The target is uL18, a bacterial protein of the large ribosomal subunit. The site considered here is a largely helical patch of its surface, and the binder is a nanobody of 113 residues. All structures and binding outcomes in this document are computed predictions, not measurements.

Target sequence: MEASKKRLLTKGRKKKSIRKRISGTGERPRVSVTRSLKHISVQAIDDVSGSTVLGASTTQKELAELVGGKGGNKDAATKVGKAFGEKLVATGVKTIIFDRNGLMYHGRVKSLADGLREAGLDF

Starting nanobody: QVQLQESGGGLVQPGGSLRLSCAASGTTLRNNIVGWYRQAPGKERELVASIIGRSRTNYAESVEGRFTISRDNVKNTLYLQMNSLKPEDTAMYYCRDFNSDSWGQGTQVTVSS

Structure prediction before any mutation:
Amino acid sequence: MEASKKRLLTKGRKKKSIRKRISGTGERPRVSVTRSLKHISVQAIDDVSGSTVLGASTTQKELAELVGGKGGNKDAATKVGKAFGEKLVATGVKTIIFDRNGLMYHGRVKSLADGLREAGLDF
Amino acid sequence: QVQLQESGGGLVQPGGSLRLSCAASGTTLRNNIVGWYRQAPGKERELVASIIGRSRTNYAESVEGRFTISRDNVKNTLYLQMNSLKPEDTAMYYCRDFNSDSWGQGTQVTVSS
């Protein structure tokens, strides 16, 4: 099997696996993460209804104050994750599907997930 | 700034009732996510009940059917009606506004024979 065919097969399996795991509902929403150098954003999505359940970003005034205006570090990601997760729990959500949008599970992405778990979400 | 003031706690016998109040200033509770937490000695603070937006409510399983959360938008006050109280409901009860991430000082509820 040539290297190019092996790479294509591996990519297809990753894409297929991600799609299989990222279909959220109102009871178990998909929590999707995006980030830039200075900011991190998160939203909970009900893919059945096509609606956003909740959203949060360090560009929003309340979260910018929570993180001291610095959304580009691990501490900020943990704080955002915990605050967002506590809101989700308050709405009755207990479990989520964490969607890292192809980002590596480390750094700020991992720290945000840690905050979601601190808030009491199972995933 | 934002202030939340709980009241209505006290000592009550098992099977009794209490109504907790949380008066808010510096924020409008209408349309916010707001709720009640409790913390028993030696335990983590736990969410008891919440109102999400205009009217949706959520309850912990341990209190469902016994506790009722409500909000008076004119008085800007959150309530927790607690009926059929049990000794395990003994805790410090805290009001929280999730939109401002503000907490009250707490009010003690003690259920004892």

Residues are numbered sequentially along each chain, without an antibody numbering scheme. At the start, the nanobody's R96 in CDR3 forms a salt bridge with the target's E86, and F98 rests against the target's E86, K87 and A90. In CDR2, S50 and R56 hydrogen bond to the target backbone at A90 and T91 respectively, and I52 lies against both residues. I33 in CDR1 meets the target's K87, while framework residue L47 covers its V89 and A90. This sequence is the first working design, and every mutation below is in the nanobody.

The first candidate carries R96L, and predicted binding falls sharply. Leucine has no charge with which to replace arginine's salt bridge to the target's E86, and the nanobody can no longer be placed reliably. The charge pair probably anchors the complex.

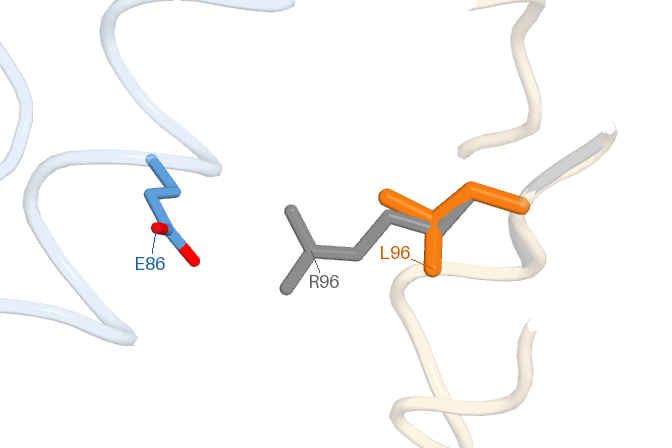
R96L laid onto the earlier design's pose near the target's E86, with the old side chain gray, the new one orange and target residues blue. Only one of the repeated predictions is pictured each time, with dashes for its possible hydrogen bonds; the text counts only contacts that most of the models share.

Together, I33N, R56K and N58T make for a much worse predicted binder. Previously I33 touched the target's K87, R56 bonded to its T91 backbone, and N58 grazed its V89, A90 and G92. With three changes and no dependable pose, the loss cannot be assigned to any one mutation.

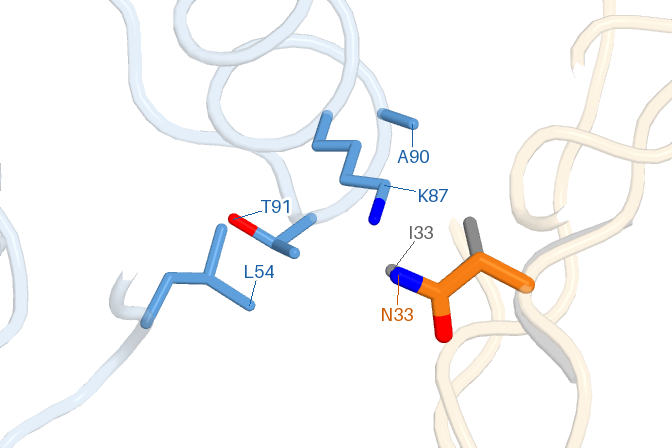
I33N laid onto the earlier design's pose, with the target's L54, K87, A90 and T91.

Relative to the working design, the combination of I33V, R96H and F98Y greatly weakens the modelled association. The pose is again uncertain. Histidine is short and mostly neutral, so it is unlikely to preserve the bridge to the target's E86, but the other two mutations alter contacts around its K87 and may also contribute.

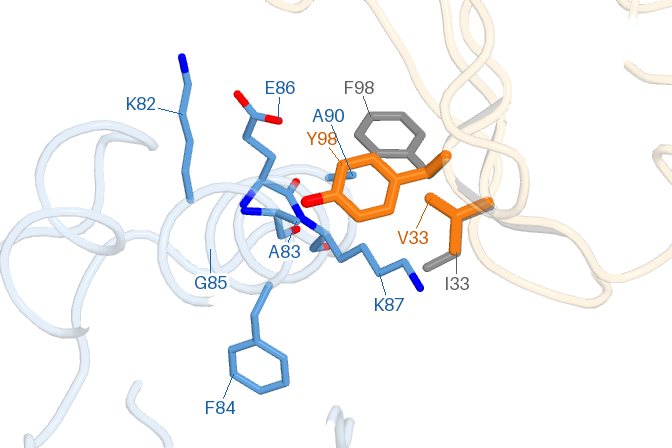
F98Y and I33V laid onto the earlier design's pose, beside target residues K82 to K87 and A90.

With F98Y alone, the nanobody is predicted to bind more loosely. Tyrosine adds a hydroxyl to the ring that lay against the target's E86, K87 and A90. That group may be hard to accommodate, although the pose is too uncertain to show why.

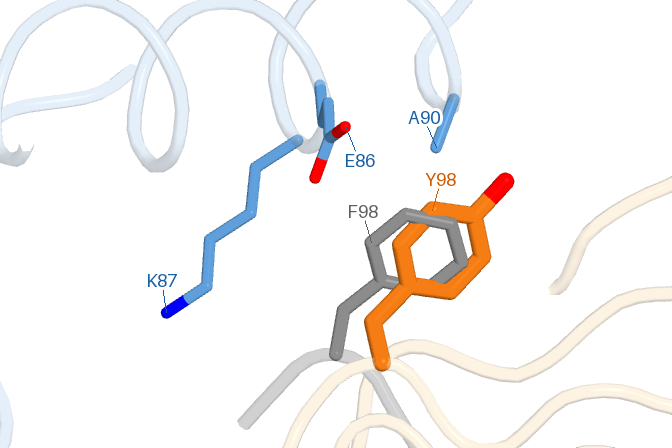
F98Y with the target's E86, K87 and A90.

After D101L, the nanobody is expected to hold the target far more tightly. The aspartate in CDR3 had no consistent partner, whereas leucine settles against the target's E62. The mutation plausibly helps twice, removing a negative charge near a glutamate and supplying nonpolar surface to meet that residue's carbon chain. This candidate becomes the working design.

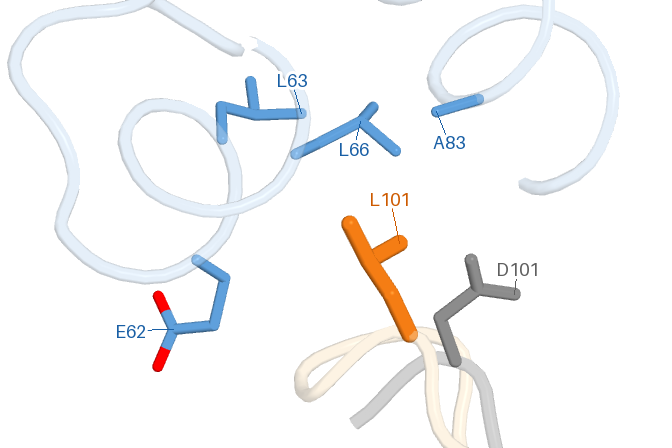
D101L with the target's E62, L63, L66 and A83.

Once L101V is in the sequence, predicted affinity is lower. Valine is also uncharged and nonpolar, but it is one carbon shorter and fails to keep the contact with the target's E62. Reach therefore seems to matter here as well as charge, and leucine stays.

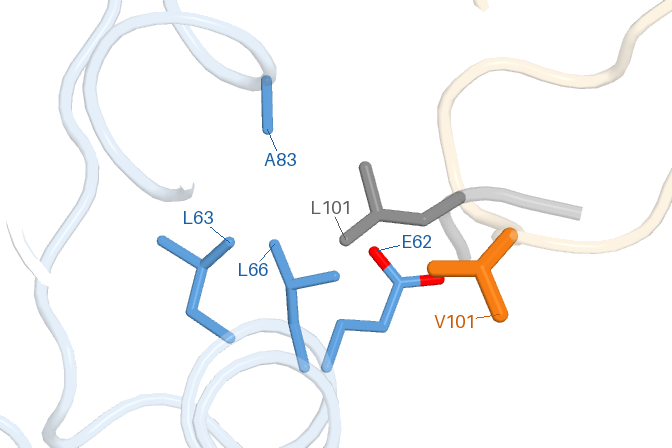
L101V with the target's E62, L63, L66 and A83.

R56Y sends computed binding steeply down. Arginine donated a hydrogen bond to the backbone of the target's T91, which tyrosine only brushes. A rigid ring appears poorly suited to a position where a flexible chain could bend toward the backbone.

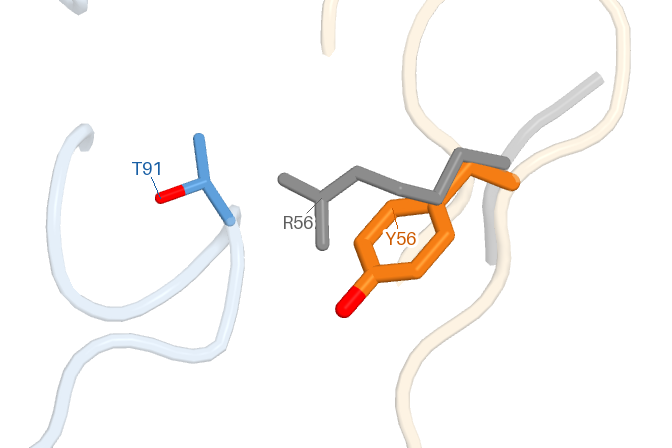
R56Y with the target's T91.

N58D makes for a far worse binder in the model. Asparagine lightly touched the target's V89, A90 and G92, and aspartate still skims the last two, so the contacts explain little. One possibility is electrostatic: helix ends like this one expose carbonyl oxygens, which would disfavor a carboxylate that has no hydrogen to donate.

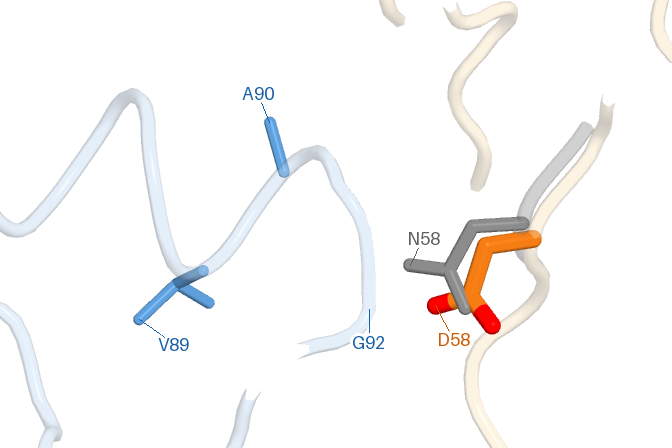
N58D with the target's V89, A90 and G92.

F98Y, now made in the design containing L101, weakens the predicted association. This time the pose is defined, and tyrosine touches the same target residues as phenylalanine: E86, K87 and A90. The contacts do not reveal the cause, but losses in two backgrounds suggest that the hydroxyl is unwelcome.

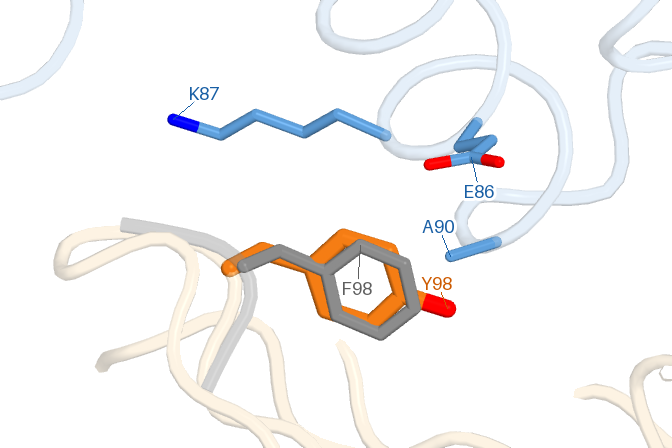
F98Y in the L101 background, with the target's E86, K87 and A90.

The candidate with I33D is predicted to bind much more loosely. Isoleucine lay against the target's K87, and with aspartate no reliable pose emerges. An acid might seem a natural partner for lysine, but much of a lysine side chain is hydrocarbon, and that is probably the part position 33 uses.

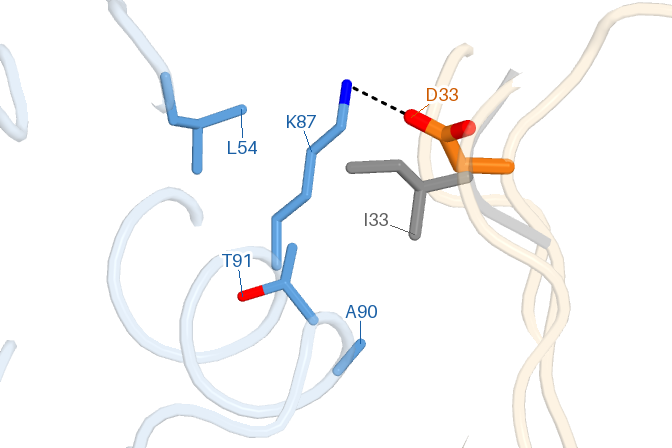
I33D with the target's L54, K87, A90 and T91.

After N58G, F98L and N99Q, the expected hold on the target is far weaker. Glycine gives up the light contacts at position 58, and leucine keeps the target's E86 and K87 but loses its A90. Glutamine, like the asparagine before it, just grazes the target's E62 and K87. Thinner coverage around A90 may be responsible, though no mutation is isolated.

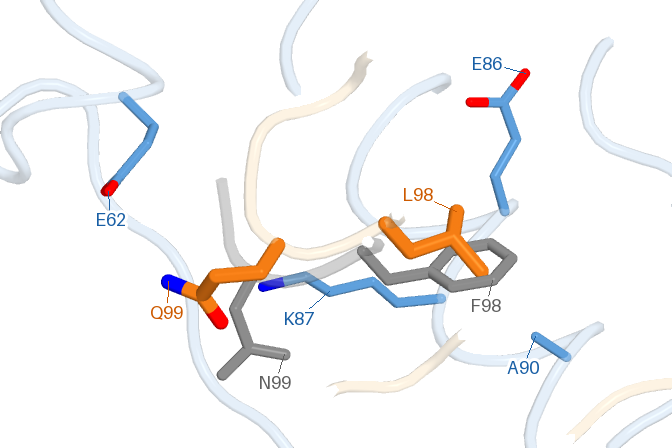
F98L and N99Q with the target's E62, E86, K87 and A90.

With I33V alone, predicted affinity is essentially unchanged. Valine retains the contact with the target's K87, supporting the inference that nonpolar character matters more here than exact size. Since it offers no clear gain, the working design keeps isoleucine.

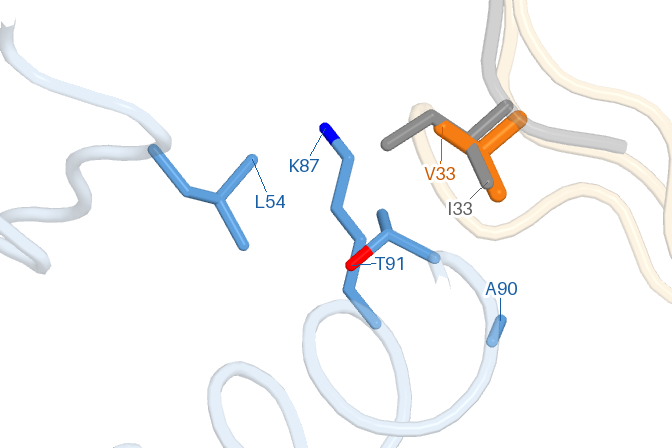
I33V with the target's L54, K87, A90 and T91.

I52L, N58Q and F98L together leave computed binding about level. Position 52 loses its contact with the target's T91, while the longer glutamine at 58 reaches T91 and G92. L98 now touches the target's E86, K87 and A90, so leucine can cover this patch in some settings. Gains and losses may cancel, and none of the three is carried forward.

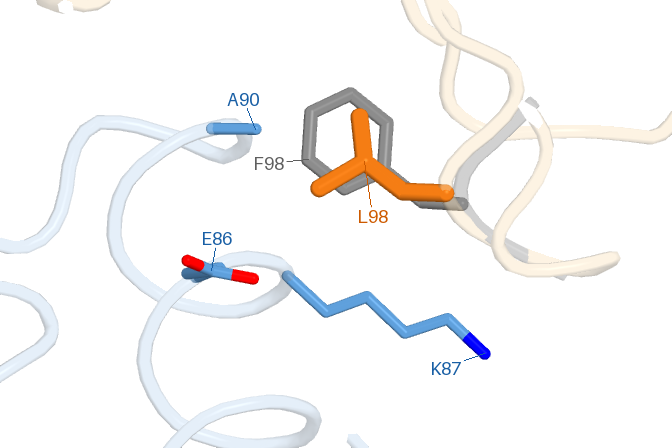
F98L with the target's E86, K87 and A90.

I52T makes for a better predicted binder. Threonine touches the target's T91 as isoleucine did, and the new contacts arise elsewhere: the nanobody's I33 reaches the target's A90, and its N58 hydrogen bonds to the backbone of A90 and T91. R56 no longer has a steady partner. The smaller branched side chain may let its neighbors seat more closely. T52 joins the working design.

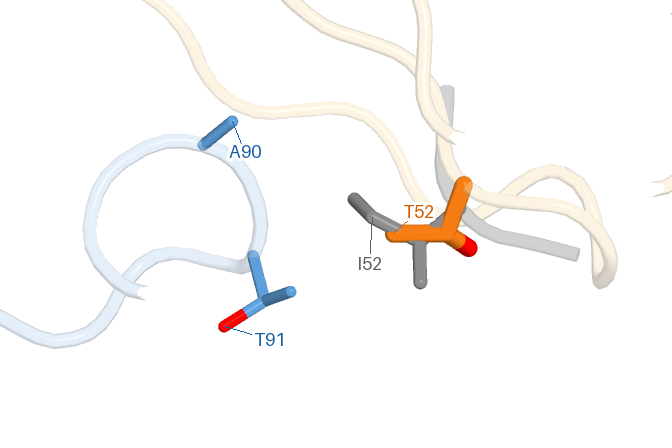
I52T with the target's A90 and T91.

The combination of N32H, R56K and S100R strengthens the modelled association. Position 32 makes no lasting contact before or after, while K56 restores the hydrogen bond to the target's T91 backbone. S100 only skimmed the target's E62, but R100 forms a salt bridge with it, despite coming near the target's positively charged K61. Either new bond could contribute, and their effects cannot be separated. All three mutations are carried forward.

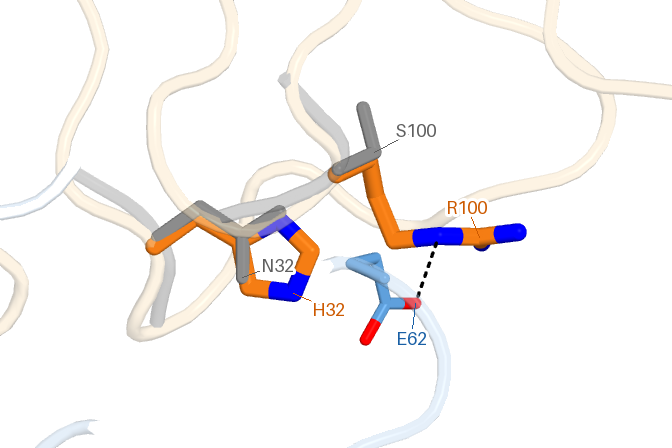
S100R and N32H, with the target's E62.

With R96K, the nanobody is predicted to bind about as well as the working design. Lysine preserves the salt bridge to the target's E86. Set beside the leucine result, this suggests that the position needs a long, positively charged side chain, which either residue can provide. Arginine is retained.

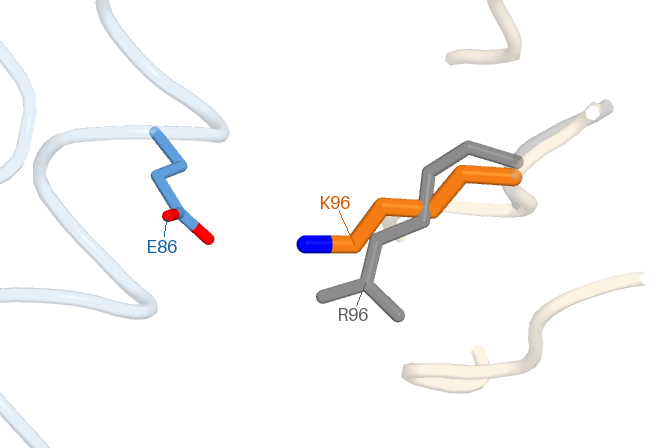
R96K with the target's E86.

After S50L, the predicted grip is far looser. Serine sat against the target's A90 and hydrogen bonded to its backbone, whereas the leucine candidate has no trustworthy pose. Leucine lacks the hydroxyl and is probably too bulky for so close an approach.

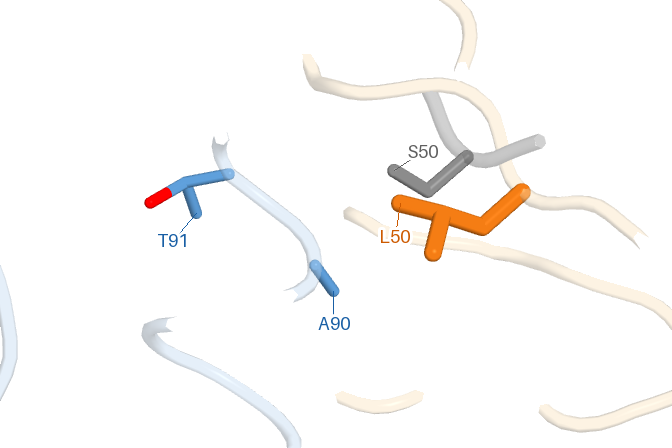
S50L with the target's A90 and T91.

Once L101D is in the sequence, expected affinity is much lower. Leucine lay against the target's E62 and L66 in the working design, while aspartate makes only a glancing contact with L66. The reversal mirrors the earlier gain, suggesting that the nonpolar contact still matters even with the nanobody's R100 paired to E62.

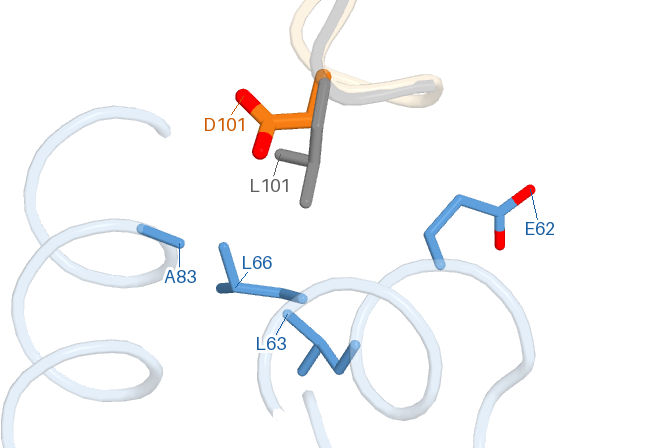
L101D with the target's E62, L63, L66 and A83.

The best design overall carries N32H, I52T, R56K, S100R and D101L. It is predicted to bind far better than the starting nanobody, and its interface is modelled with confidence.

Final nanobody: QVQLQESGGGLVQPGGSLRLSCAASGTTLRNHIVGWYRQAPGKERELVASITGRSKTNYAESVEGRFTISRDNVKNTLYLQMNSLKPEDTAMYYCRDFNRLSWGQGTQVTVSS

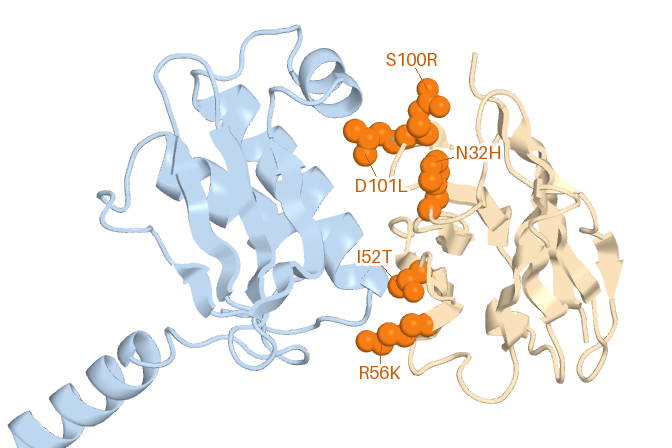
The whole final complex, with the target pale blue, the nanobody pale orange and side chains that differ from the start as orange spheres.

Against this target, the predictions favor a binder that pairs with two glutamates and fits closely around the helix end at A90 and T91. For the target's E86, they favor arginine or lysine at binder position 96. For its E62 and L66, they favor leucine at 101 over valine or aspartate. Arginine at 100 also pairs with E62, though its benefit is seen only in combination.

The target's K87 and A90 are best met by nonpolar side chains: isoleucine or valine at binder position 33 and phenylalanine at 98, with framework L47 also covering A90. Along the target's A90 to G92, the predictions favor small serine at 50, threonine at 52, a flexible hydrogen bond donor such as lysine at 56, and a neutral amide at 58. They disfavor losing the charge at 96, placing aspartate at 33, 58 or 101, putting tyrosine at 56 or 98, and replacing the serine at 50 with a bulky nonpolar residue.